# Editing a minibinder against Solirubrobacter rare lipoprotein A

The binder covers a surface of Solirubrobacter rare lipoprotein A made mostly of loops and strands, where aromatic rings, prolines and glycines lie beside several arginines. Each structure here is a computer model, and each effect on binding is predicted from such models, not measured.

Target sequence: MPRSTLRRSLLCAGALCLTASATTPALADAAPQVGVSAKRLNIQTGSRATVKGRLQAPGSVRLQIQRGHRWVTIDRDRTDARGRYALRGRLRQPTSARARVKTSSGATRVVGRLNVYRRALASWYGPGLFGNKLGCGGTLTTGSIGVANKHLPCGSKVTLRHRGRVLRVRVIDRGPYVGGREYDLTAATARKLGFSGHGPIQATR

Starting binder, 77 residues: MTMEEELREFIRQEIEYFIAYTKHHAKKNGGDKEALREYAAKLLTTVLYKIYMYLQRLILREEFGMTEEEVDEAQAQ

Binder helix 1 runs across target P176 to V178 and H198, helix 2 follows target W124 to G128, and helix 3 offers acidic side chains to target R163 and R165. This design is our first lead.

1. Carrying T46->I, the binder is predicted to bind far less well than the current lead. T46, on helix 2, rests against target Y125 and hydrogen-bonds to the P127 backbone through both its main chain and its side chain. Isoleucine adds bulk and removes the hydroxyl, which probably spoils this close polar fit, although the variant cannot be placed reliably on the target.

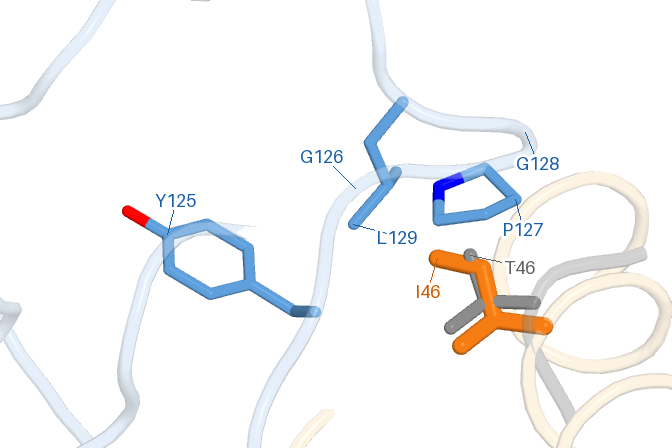
T46->I beside target Y125 to L129, with the old side chain gray, the new one orange and target residues blue. The close-ups each come from a single predicted structure, whose polar contacts are dashed; the text counts only contacts that most of the models share.

2. E14->M likely disfavors complex formation, and by a wide margin. E14, on helix 1, only grazes target H198, and the variant has no dependable pose, so direct contacts do not explain the loss. Perhaps the negative charge matters near target R181.

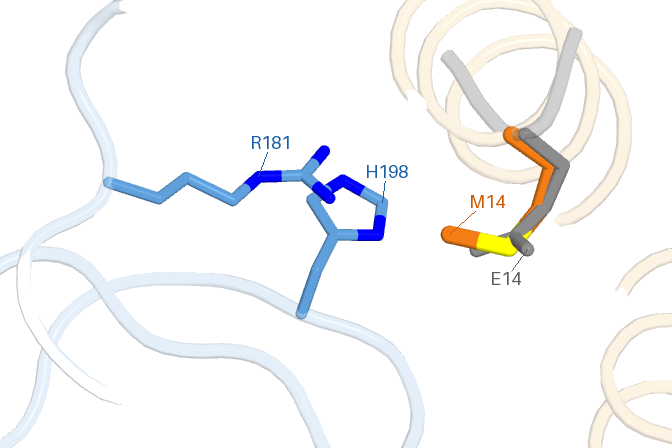
E14->M with target R181 and H198.

3. The modelled interaction of the K50->E variant loses much strength against the current lead. K50, on helix 2, lies against target W124 and hydrogen-bonds to its backbone. Glutamate is shorter and cannot donate a hydrogen bond to a carbonyl, a plausible cause, though where this variant sits is uncertain.

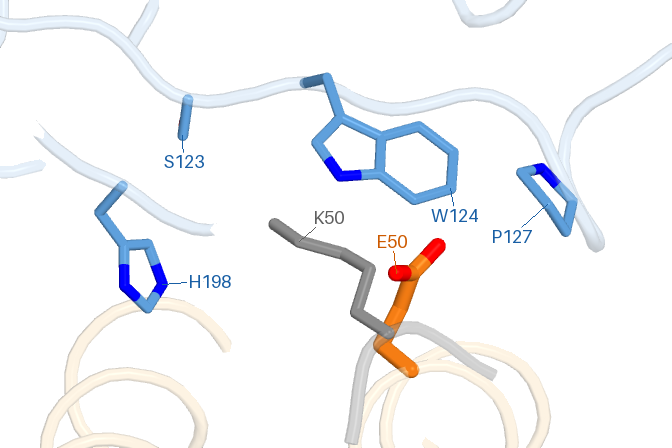
K50->E, overlaid on the earlier pose, with target S123, W124, P127 and H198.

4. The Y17->K + T46->V variant is expected to be a far weaker binder than the current lead. It gives up the helix 1 ring that contacts target V178, along with the threonine hydroxyl that reaches the target P127 backbone. No trustworthy pose emerges. The first variant makes me suspect the hydroxyl, but either edit could be responsible.

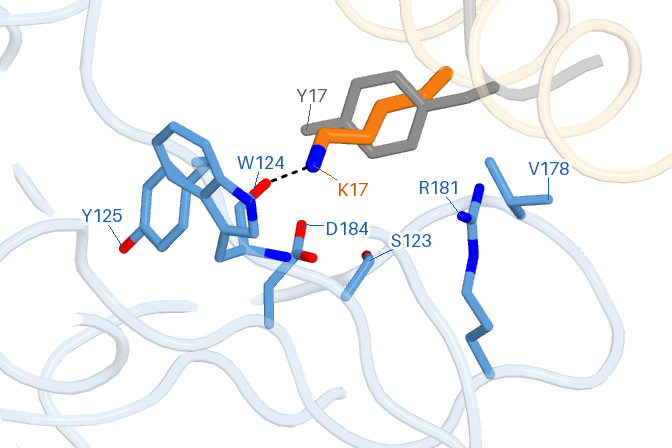
Y17->K among target W124, Y125, V178, R181 and D184.

5. Our calculations indicate that E14->Y + D72->E strongly disfavors complex formation. D72, on helix 3, forms salt bridges with target R163 and R165, and glutamate keeps that charge on a longer arm. Tyrosine removes the charge beside target H198, as methionine does in variant 2. That hints at position 14, but the edits are not separated and the new contacts are too uncertain to read.

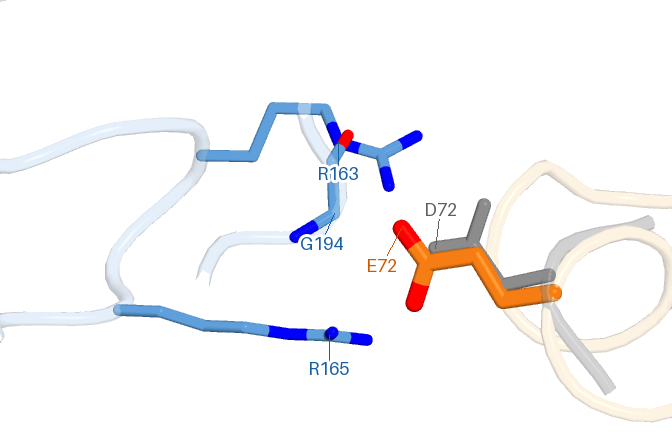
D72->E, overlaid on the earlier pose, with target R163, R165 and G194.

6. Carrying Y21->F, the binder is essentially unchanged in predicted binding. This helix 1 ring still covers target P176, Y177 and V178, but loses its hydrogen bonds to D184 and the Y177 backbone. Binder Y17 picks up a bond to target D184, which may compensate. The starting design remains the lead.

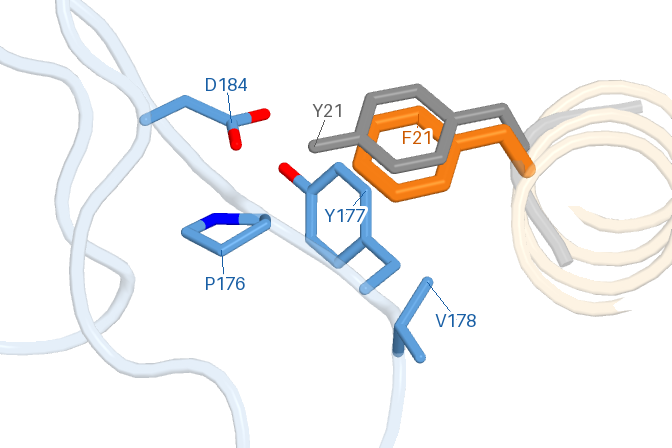
Y21->F against target P176, Y177, V178 and D184.

7. A20->V likely leaves complex formation unaffected. Alanine on helix 1 touches target V178, and valine also reaches Y177, while binder K50 gains a hydrogen bond to target S123. There seems to be room for a branched side chain but no clear benefit, and the edit is not kept.

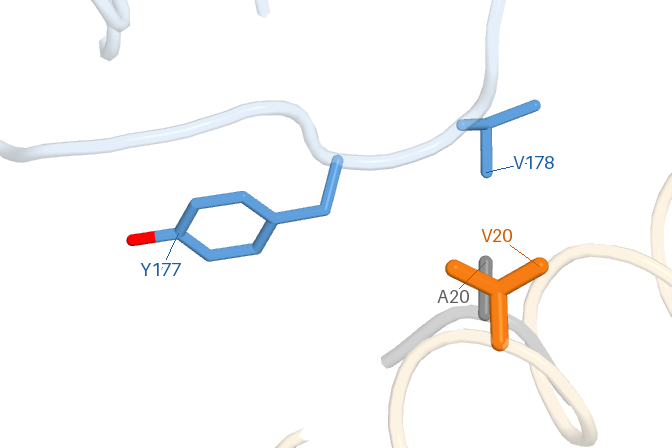
A20->V next to target Y177 and V178.

8. The computed interaction of the R57->N + D72->K variant keeps about the strength of the current lead. On helix 2, asparagine loses the hydrogen bond to target S196 but takes a positive charge away from R163. Lysine at 72 puts one back nearby and trades the aspartate's salt bridges for a bond to the target G194 backbone. Binder Y17 and T46 gain bonds to target D184 and the G126 backbone, respectively. Gains and losses may cancel, and neither edit is retained.

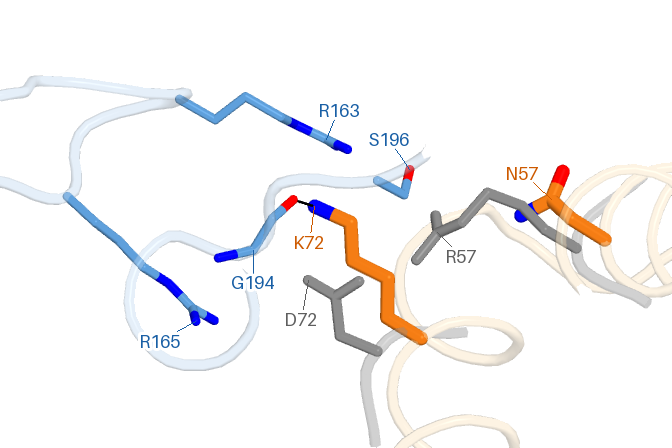
R57->N + D72->K with target R163, R165, G194 and S196.

9. The H24->I variant is no different from the current lead in predicted binding. Histidine on helix 1 both touches and hydrogen-bonds to target Y177, whereas isoleucine keeps only the packing. Binder T46 and Y54 gain contact with target L129 and G197, respectively, and binder Y21 loses its bond to target D184. The histidine's hydrogen bond looks dispensable, but the lead stands.

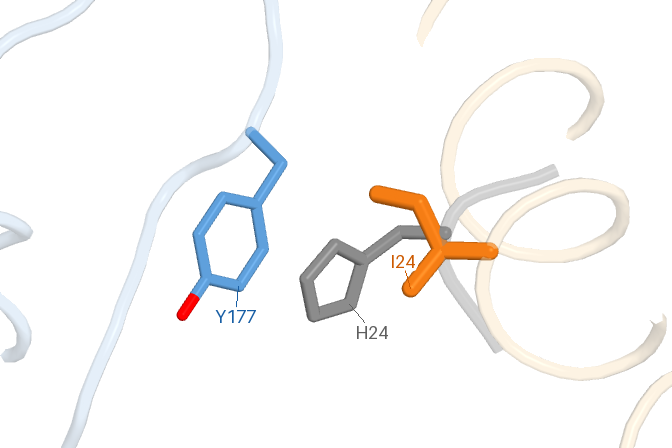
H24->I beside target Y177.

10. Our calculations indicate that T45->V favors complex formation. Threonine on helix 2 contacts target G128, and valine covers P127 as well. Replacing a hydroxyl with a methyl preserves the shape and probably suits the nonpolar proline ring. Binder Y17 also bonds to target D184, though that happens in neutral variants too. This variant becomes the current lead.

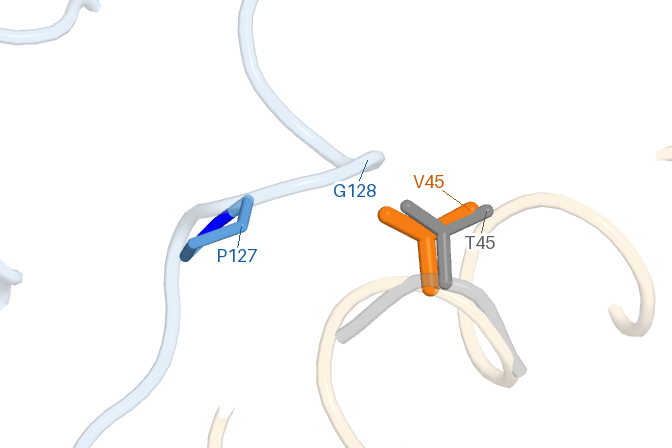
T45->V against target P127 and G128.

11. Carrying D72->N, the binder is predicted to bind about as well as the current lead. The neutral amide loses the salt bridges to target R163 and R165 and only brushes R163 and G194. Binder E69 now pairs with target R165, so a neighboring acid may cover the loss. D72 stays.

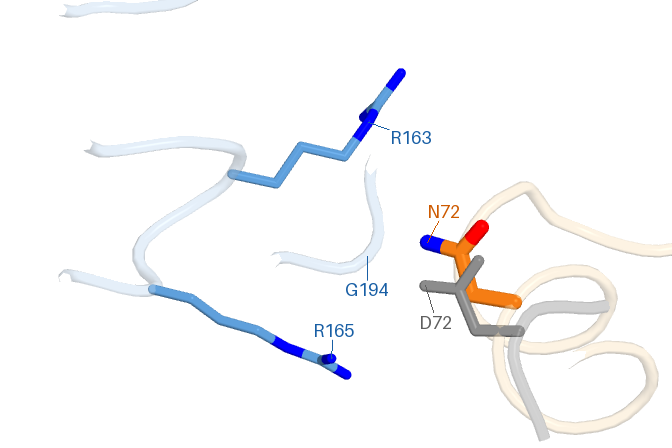
D72->N near target R163, R165 and G194.

12. V45->A likely disfavors complex formation severely. Alanine scarcely reaches target P127 and G128, where valine sits snugly, and binder Y17 loses its bond to target D184. Together with variant 10, this suggests that position 45 needs enough nonpolar bulk to meet the loop. Valine stays.

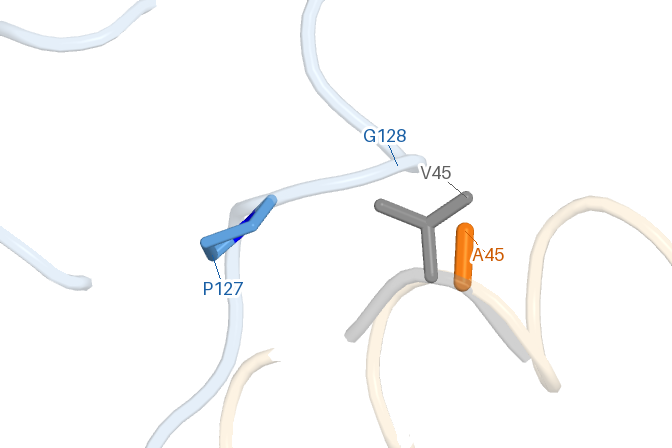
V45->A against target P127 and G128.

13. The modelled interaction of the K23->E + E68->D variant gains strength over the current lead. Position 23, on helix 1, has no lasting target contact with either side chain. On helix 3, the salt bridge from E68 to target R163 gives way to packing and a hydrogen bond from the D68 backbone. Binder E14 settles against target H198, and binder Y17 against target R181. Meanwhile binder Y21 loses its bond to the target Y177 backbone and its contact with V178, and binder K42 its bond to target N132. A more negative binder may suit this arginine-bearing surface, but the contacts give no clear explanation and neither edit can take sole credit. Both go forward.

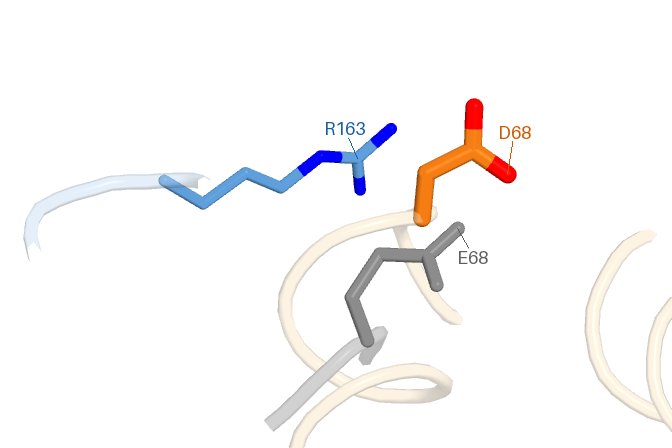
E68->D beside target R163.

14. The L55->G variant is expected to bind much like the current lead. Neither residue at this helix 2 position holds a contact with the target, which fits the result. Glycine generally destabilizes helices, so it need not be harmless to the fold. The edit is not kept.

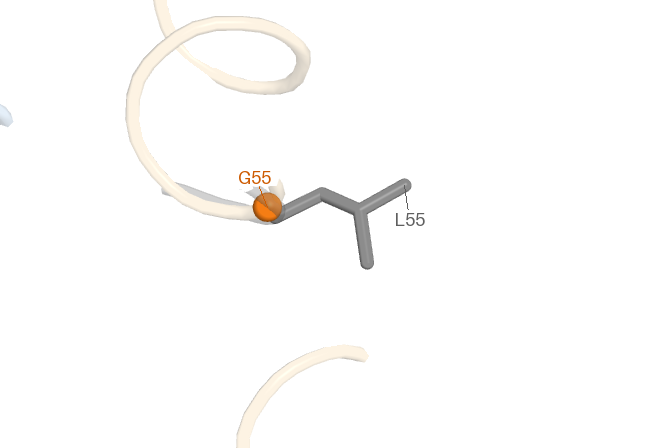
L55->G, with no target residue near enough to draw.

15. Our calculations indicate that Y39->F + K42->R is neutral toward complex formation. Both sit on helix 2, and either ring at 39 merely skims target L129. Lysine at 42 touches the target loop lightly, whereas arginine lies against G128 and hydrogen-bonds to N132 and the G128 and F130 backbones. The new bonds may only repay the cost of ordering and desolvating the side chain. The lead is unchanged.

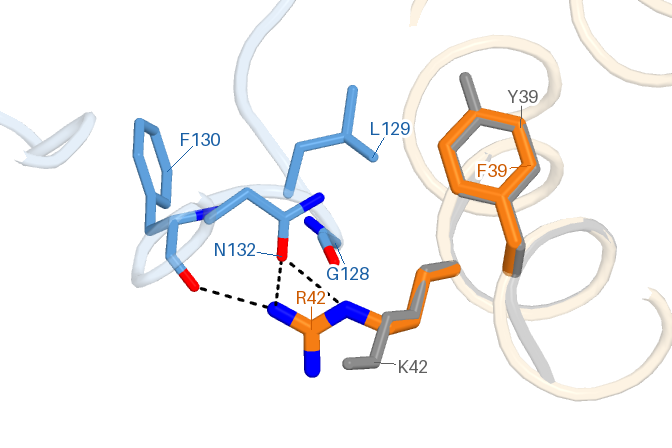
Y39->F + K42->R with target G128, L129, F130 and N132.

16. Carrying Y21->Q, the binder is improved in predicted binding over the current lead. Here the tyrosine rests on target P176 and Y177 and bonds to D184. Glutamine gives these up and restores the hydrogen bond to the Y177 backbone. Binder Y17 now reaches target P176, and binder K42 regains its bond to target N132. Since phenylalanine is neutral in an earlier background, I infer that a slimmer polar side chain satisfies the backbone while leaving room for Y17. The edit joins the lead.

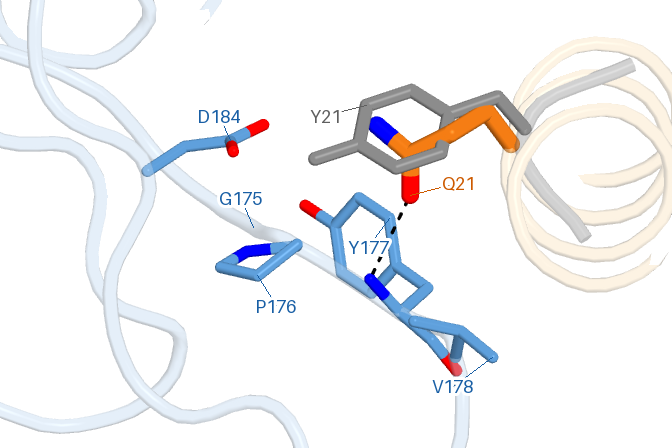
Y21->Q with target G175 to V178 and D184.

17. M3->I + L55->G likely leaves complex formation unaffected. These positions, on helices 1 and 2, make no persistent target contact before or after. Binder K50 gains a bond to target S123 and binder Y17 loses its packing against target D184, with no evident net effect. Neither edit is adopted.

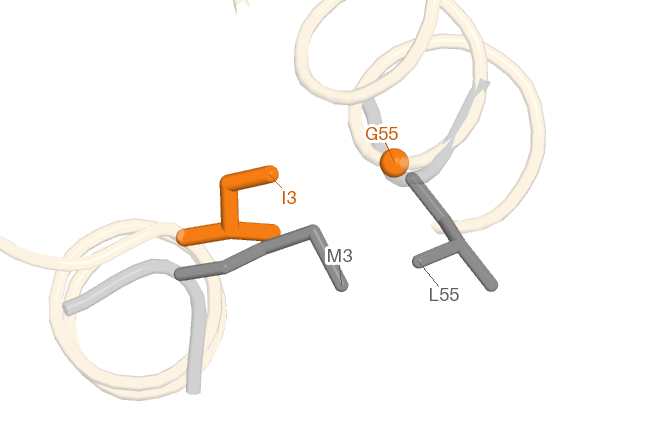
M3->I + L55->G, with no target residue close enough to show.

The best design is variant 16, which carries Y21->Q + K23->E + T45->V + E68->D. It is predicted to bind far better than the start, and its interface is modelled with confidence.

Final sequence: MTMEEELREFIRQEIEYFIAQTEHHAKKNGGDKEALREYAAKLLVTVLYKIYMYLQRLILREEFGMTDEEVDEAQAQ

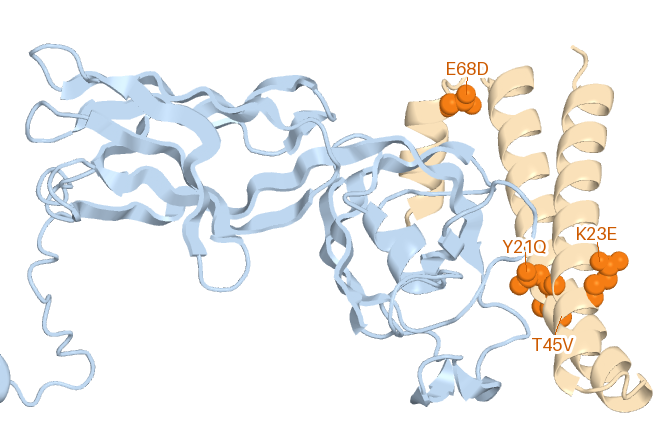
The final complex, with the target pale blue, the binder pale orange and side chains that differ from the start as orange spheres.

What this target wants, according to the predictions, is above all a close fit to its W124 to G128 stretch. On binder helix 2 they favor valine at 45 against target P127 and G128, threonine at 46 bonding to the loop backbone, and lysine at 50 on target W124, with binder Y49 packing alongside. On helix 1 they favor glutamine at 21 for the target Y177 backbone and glutamate at 14, which ends up engaging target R181 and H198. Binder Y17 spans target P176, V178, R181 and D184, although it is never edited alone.

Binder positions 20, 24, 42 and 72 appear more tolerant, and extra hydrogen bonds do not by themselves improve predicted binding. The predictions argue against shrinking position 45 to alanine, putting a nonpolar residue at 46, reversing the charge at 50, or removing the acid at 14.